# Designing a minibinder for an NAD-dependent epimerase/dehydratase domain-containing protein from Bacteroidota

Target sequence: MVGLRYFNVFGPNQSPNGAYAAAIPLFMDAVLKNKSPFINGDGEQSRDFTFVENVVQANIKALFTDKDVKGRVMNIAFGGRTTINDLFFKIRNIVGNKVEPIYRETRLGDVKDSLADISLAKELINYHPDFSIEEGLKITIDWFKVNSK

Starting minibinder: DSSDIYEELLARLAKIVWIFEGDDEDEDEDDDEDDDEDKYFPGPKAKRQAALEILELIMRRLEKYLQ

The two are predicted to dock like this:
Amino acid sequence: MVGLRYFNVFGPNQSPNGAYAAAIPLFMDAVLKNKSPFINGDGEQSRDFTFVENVVQANIKALFTDKDVKGRVMNIAFGGRTTINDLFFKIRNIVGNKVEPIYRETRLGDVKDSLADISLAKELINYHPDFSIEEGLKITIDWFKVNSK
Amino acid sequence: DSSDIYEELLARLAKIVWIFEGDDEDEDEDDDEDDDEDKYFPGPKAKRQAALEILELIMRRLEKYLQ
Repeated sequence: MVGLRYFNVFGPNQSPNGAYAAAIPLFMDAVLKNKSPFINGDGEQSRDFTFVENVVQANIKALFTDKDVKGRVMNIAFGGRTTINDLFFKIRNIVGNKVEPIYRETRLGDVKDSLADISLAKELINYHPDFSIEEGLKITIDWFKVNSK
Repeated sequence: DSSDIYEELLARLAKIVWIFEGDDEDEDEDDDEDDDEDKYFPGPKAKRQAALEILELIMRRLEKYLQ
């Protein structure tokens, strides 16, 4: 048995409801419709958003590794920190409009930066996340343009 | 030959356990006036759907690899 731990996985999917009500599909829908989304708090909370192709790569590489991974748990993430602000403006830049977010107050106990250490996956299964959040967002936006309309 | 490889890969895939970070969203968010904020973090049903989509992508990649 080997464990793979995933962090905020995103990507194209077949169902609008498969979006999990996550920030990425909400921001994409709002920006594509030229509507301002809400950002709770100051938007400086952060996540490690991981494009799904990196997860697929990790699984394939785990199947082919000749190293002993029995009983190990590896983090499969991009290994980077993206704030909610960064996420929104990356999406806006890809779409190319001037939508501004609306910040609203919330009691946010937003707690810790989630930075995944992926060094074990690099060593044991030769995992290298080839897709940045920007590349993943572009692919996902292109999918939503075709499949949401 | 290629079918033997495919069966071995499937057996290895069955030994991988998937863990989705962030499953414990059980703190004191008892008032739900923050509907938009709850949409940042998928619930258990959405995580299961994501797992099925990831599995499908893996299987398609394996089929392409083996033709």

All structures and changes in binding described here come from computation, not from experiment.

## Candidate 1: Asp36Tyr/Pro42Phe

Asp36Tyr/Pro42Phe is predicted to be neutral. Binder loop position 36 makes no lasting contact with either side chain. At position 42, phenylalanine trades proline's contact with target Tyr20 for one with target Val9, apparently an even exchange. The starting design remains the running best.

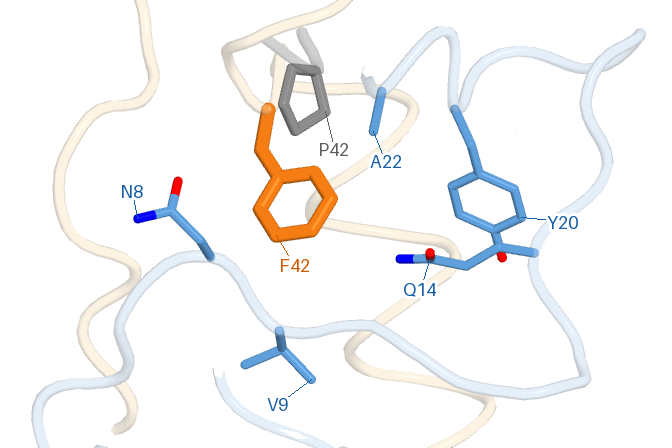
Pro42Phe near target Val9 and Tyr20, with the old side chain gray, the new one orange and target residues blue. In every panel, a dashed line is a polar contact in that particular model; some don't hold up in repeat predictions, and the text doesn't count them.

## Candidate 2: Lys45Arg/Glu53Ile

With Lys45Arg/Glu53Ile, predicted affinity is higher. Both replacements lie in the binder's second helix. Position 45 has no persistent contact here, while Ile53 rests against target Asn13, as glutamate did. An uncharged side chain may be easier to bury there, although neither replacement is tested alone. Both are carried forward.

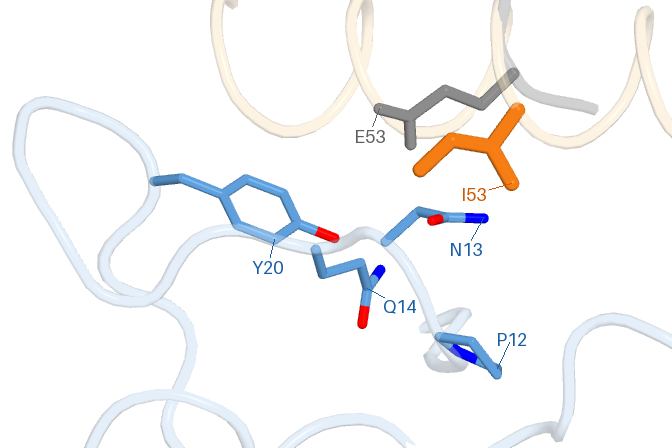
Glu53Ile beside target Asn13 and Gln14.

## Candidate 3: Pro42Leu/Ala50Met

Pro42Leu/Ala50Met is predicted to boost binding. Binder position 42 only brushes the target before and after. In the second helix, however, Ala50 merely grazed target Tyr20, whereas Met50 reaches target Val9, Phe10, Gln14 and Val52. Filling this largely nonpolar site plausibly contributes to the gain, and the pair joins the running best.

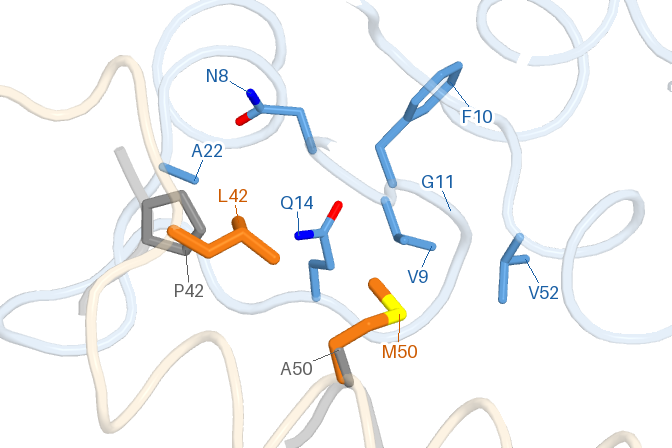
Ala50Met and Pro42Leu among target Asn8, Val9, Phe10, Gln14 and Val52.

## Candidate 4: Ala14Met/Gln49Phe

Predicted affinity is essentially unchanged by Ala14Met/Gln49Phe. Binder position 14 still only skims target Met1. Phe49 keeps glutamine's contact with target Tyr20 but gives up target Gln14 and a hydrogen bond to the target's Ser15 backbone. Aromatic packing may compensate. Neither replacement is kept.

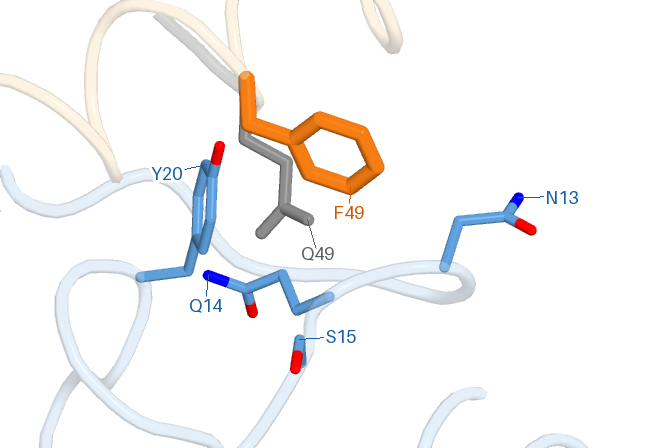
Gln49Phe near target Gln14, Ser15 and Tyr20.

## Candidate 5: Arg12Ile/Ile19Ser/Asp38Ile

Arg12Ile/Ile19Ser/Asp38Ile comes out behind in the prediction and is discarded. Binder Ile12 cannot make arginine's hydrogen bond to the backbone of target Leu63. Ser19 preserves the binder strand's backbone pairing but loses packing against target Arg5 and Val73. Ile38 exchanges a salt bridge with target Arg47 for nonpolar contacts around target Leu26. Any of these losses could contribute.

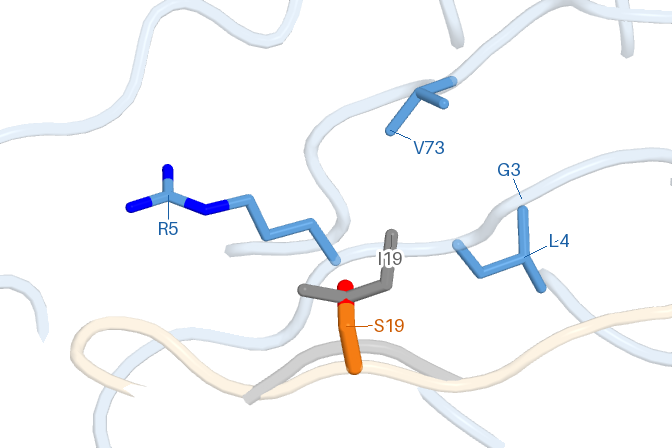
Ile19Ser opposite target Leu4, Arg5 and Val73.

## Candidate 6: Ile19Ala/Arg45Trp

Ile19Ala/Arg45Trp is expected to bind about as well as the running best, which stands. Binder Ala19 loses target Val73 but retains target Arg5 and the backbone hydrogen bonds, suggesting that a large side chain is optional here. Binder Arg45 lies against target Ala19 and Tyr20 in the running best; tryptophan keeps only Tyr20.

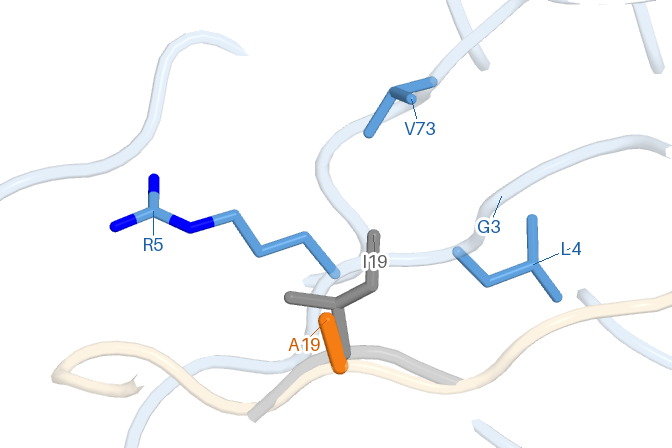
Ile19Ala opposite target Arg5 and Val73.

## Candidate 7: Glu21Tyr/Ile53Pro

Glu21Tyr/Ile53Pro is predicted to be deleterious. Just beyond the binder strand, Tyr21 gains packing against target Arg5 but loses the hydrogen bond to target Ser114. Pro53 loses target Gln14 and, lacking a backbone NH, may disturb its helix. Binder Tyr40 also sheds contacts. The pair is set aside.

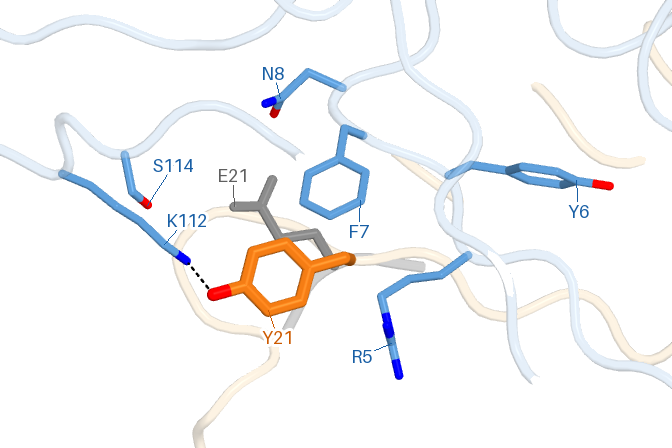
Glu21Tyr near target Arg5, Phe7 and Ser114.

## Candidate 8: Trp18Met/Gln49Asn

The prediction places Trp18Met/Gln49Asn level with the running best, which is retained. Binder Trp18 packs against and hydrogen-bonds to target Tyr6 and Asn59; methionine keeps only the Tyr6 packing. The shorter Asn49 scarcely reaches the target. New contacts from binder residues 15, 16 and 19 may offset these losses.

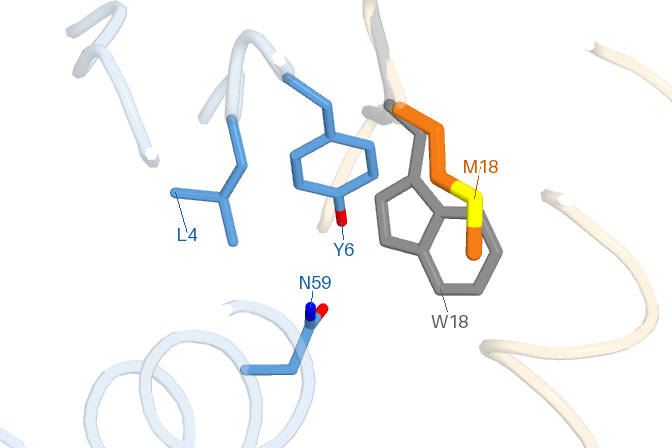
Trp18Met beside target Tyr6 and Asn59.

## Candidate 9: Trp18Gln/Phe20Leu/Gln49Tyr

Predicted affinity is much lower for Trp18Gln/Phe20Leu/Gln49Tyr, and it is dropped. Binder Gln18 and Leu20 still touch target Tyr6, and Gln18 hydrogen-bonds to target Asn59, but both aromatic rings are gone from the strand. Tyr49 retains target Tyr20 and hydrogen-bonds to the target's Asn13 backbone. Since earlier replacements at 49 were tolerated, poorer packing around Tyr6 is the likelier cause.

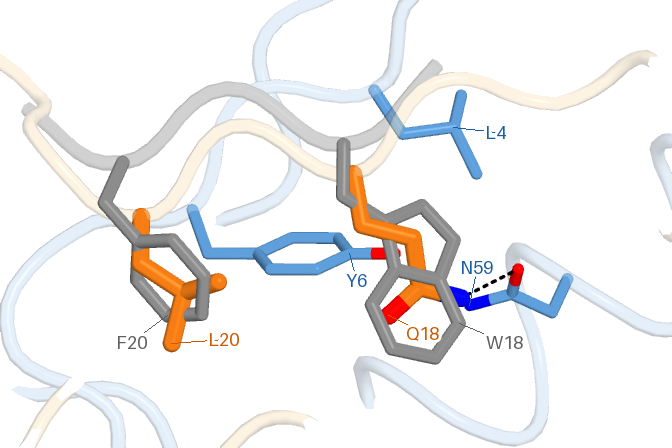
Trp18Gln and Phe20Leu around target Leu4, Tyr6 and Asn59.

## Candidate 10: Ile16Leu/Ala46Ile

Ile16Leu/Ala46Ile is expected to be a weaker binder and is not adopted. Binder Leu16 keeps target Val2 but leaves Leu4 for Asn59 and Ala62. A β-branched side chain may suit this strand better. Alternatively, binder Ile46 may crowd target Tyr20, which alanine already touches.

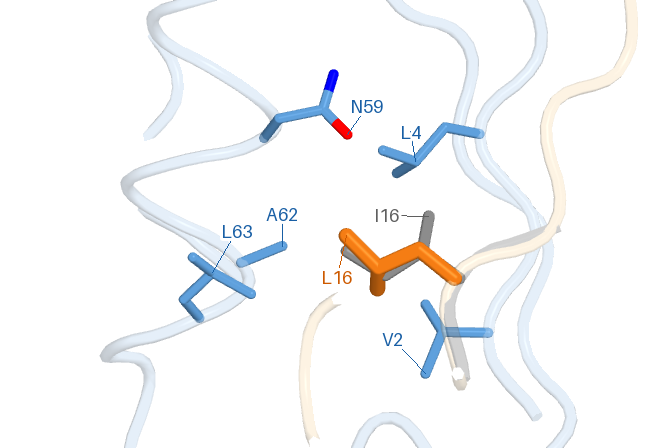
Ile16Leu among target Val2, Leu4, Asn59 and Ala62.

## Candidate 11: Val17Arg/Ile58Lys

Val17Arg/Ile58Lys is predicted to diminish binding sharply. Binder Arg17 preserves the backbone pairing and adds contact with target Met1. In the second helix, Lys58 hydrogen-bonds to target Asn59 but loses isoleucine's packing against target Val56. Placing a charge at this nonpolar contact is probably costly. Neither replacement is carried forward.

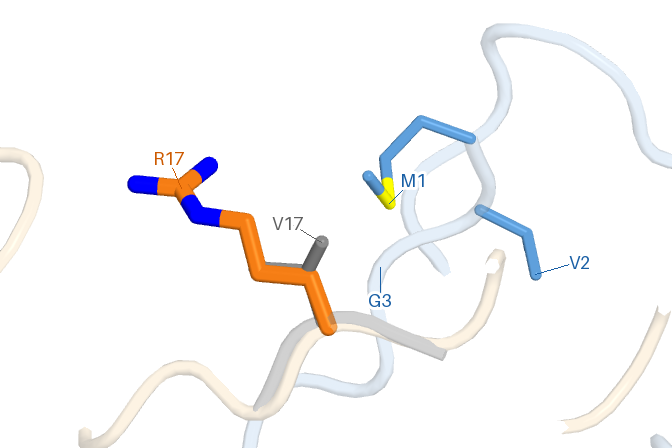
Val17Arg alongside target Met1, Val2 and Gly3.

## Candidate 12: Glu21Gln/Ile58Val

Glu21Gln/Ile58Val makes little predicted difference, leaving the running best in place. Binder Gln21 reproduces glutamate's contacts, including the hydrogen bond to target Ser114, so the charge seems dispensable. Val58, still branched and nonpolar, holds on to target Val56 and Asn59.

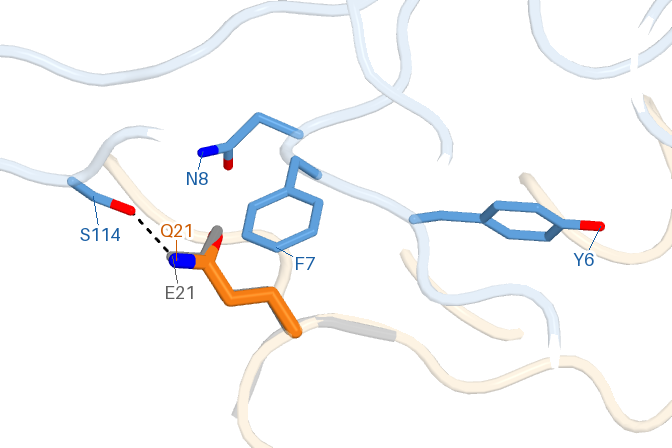
Glu21Gln near target Tyr6, Phe7 and Ser114.

## Candidate 13: Tyr40Phe/Ile53Thr/Ile58Trp

Tyr40Phe/Ile53Thr/Ile58Trp falls far behind in the prediction and is discarded. Without its hydroxyl, binder loop residue 40 no longer hydrogen-bonds to the backbone of target Asn40. Thr53 replaces packing against target Asn13 and Gln14 with a hydrogen bond to Asn13. Bulky Trp58 leaves target Val56 for Ile60 and Leu63. The blame cannot be apportioned, although losing Val56 again accompanies a large predicted drop.

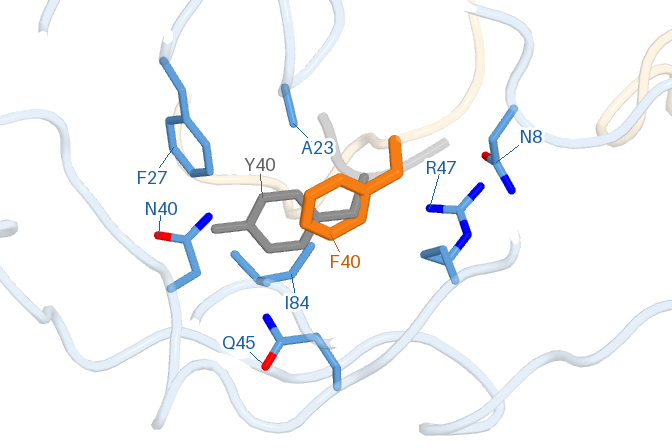
Tyr40Phe among target Ala23, Asn40, Gln45, Arg47 and Ile84.

## Candidate 14: Leu9Ile/Arg45Lys/Arg61Asp

Predicted affinity is lower with Leu9Ile/Arg45Lys/Arg61Asp, so the running best stands. Binder Ile9 keeps target Phe64, while Lys45 loses target Ala19. Asp61 turns a salt bridge with target Glu53 into an encounter between like charges. Binder Arg60 takes up the salt bridge, but repulsion remains a plausible penalty.

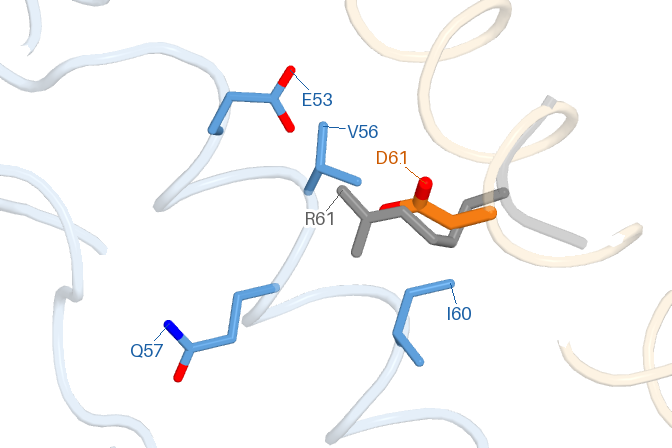
Arg61Asp near target Glu53 and Ile60.

## Candidate 15: Glu7Gln/Phe41Gly

Glu7Gln/Phe41Gly is predicted to be neutral and is not kept. Binder position 7 has no stable target contact. Glycine at loop position 41 forfeits the ring's packing against target Arg47, Val111 and Ser114. The contacts do not explain why this costs so little.

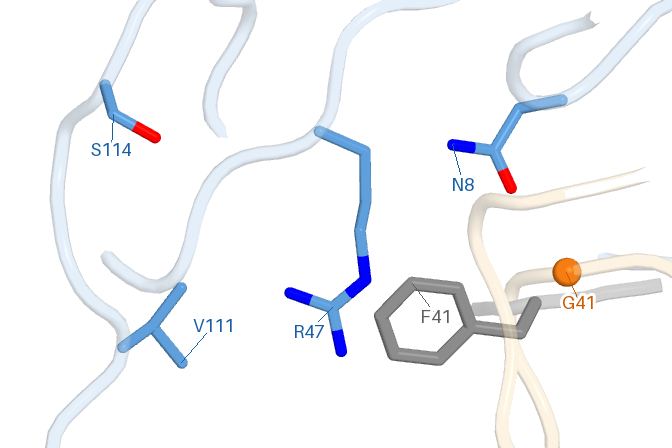
Phe41Gly near target Arg47, Val111 and Ser114.

## Candidate 16: Ile19Arg/Ile54Thr

Ile19Arg/Ile54Thr comes out about even in the prediction. Like alanine, binder Arg19 keeps the backbone pairing and target Arg5 while losing Val73. Thr54 gives up close packing against target Tyr6 and Val55, with no evident net penalty. The running best is unchanged.

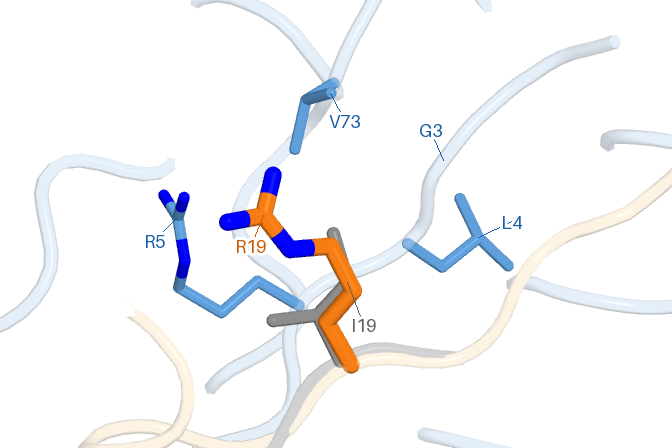
Ile19Arg opposite target Arg5 and Val73.

## Candidate 17: Lys15Glu/Phe20Lys

Lys15Glu/Phe20Lys is expected to be a much weaker binder and is set aside. Binder Glu15 retains the backbone hydrogen bond to target Val2, but Lys20 hardly meets target Tyr6. Together with candidate 9, this suggests that the ring at position 20 matters, although the charge reversal at 15 may also contribute.

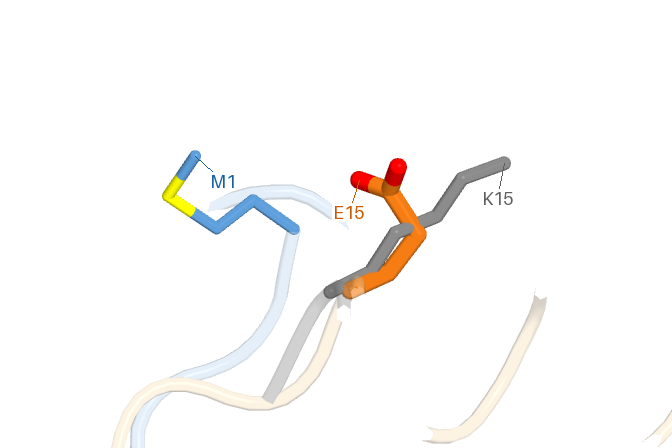
Lys15Glu beside target Met1.

## Candidate 18: Lys15Arg/Val17Lys/Leu62Ile

Lys15Arg/Val17Lys/Leu62Ile is predicted to be beneficial and becomes the running best. Binder Arg15 and Lys17 maintain the backbone pairing, and Lys17 adds packing against target Met1. Ile62 keeps target Leu63 but loses Ile60, while binder Arg61 regains target Val56. The source of the gain is uncertain, but tolerance of Lys17 points further toward Lys58 as the problem in candidate 11.

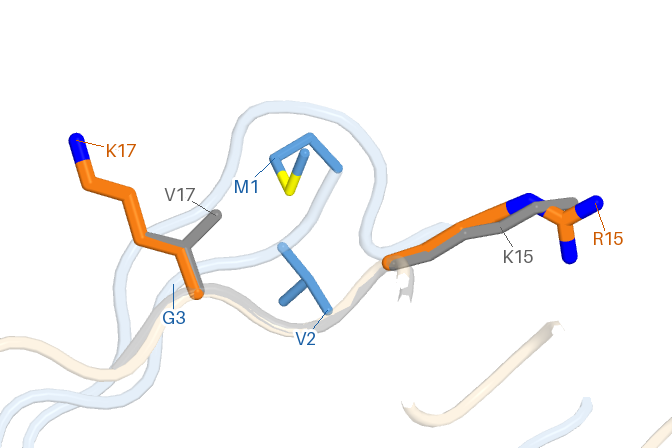
Val17Lys and Lys15Arg alongside target Met1, Val2 and Gly3.

## The final design and what the target favors

The best design is candidate 18, which also carries the replacements from candidates 2 and 3. Its predicted affinity is far higher than that of the starting design, and its interface is modelled with confidence.

Final sequence: DSSDIYEELLARLARIKWIFEGDDEDEDEDDDEDDDEDKYFLGPRAKRQMALIILELIMRRIEKYLQ

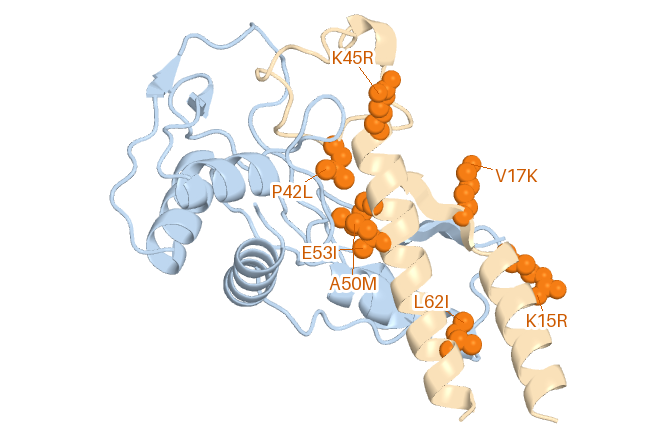
The final complex, with the target pale blue, the binder pale orange and side chains that differ from the start shown as orange spheres.

The predictions favor a binder whose residues 15 to 21 pair through their backbone with target Val2, Leu4 and Tyr6. Along this stretch they favor isoleucine at 16, phenylalanine at 20, tryptophan or methionine at 18, and glutamate or glutamine at 21 to reach target Ser114. Positive side chains suit 15 and 17, while 19 accepts alanine or arginine.

In the binder's second helix, the predictions favor methionine at 50 for the site around target Val9 and Phe10, isoleucine at 53 against target Asn13 and Gln14, isoleucine or valine at 58 against target Val56, and arginine at 61 opposite target Glu53. Binder Arg12 and Tyr40 supply hydrogen bonds to the target backbone that appear worth keeping, whereas binder positions 41 and 49 are permissive.

Because the replacements come in groups, each preference is an inference. The clearest things to avoid in the binder are losing the aromatic ring at 20, charge or excess bulk at 58, proline within the second helix, and an acidic side chain facing target Glu53.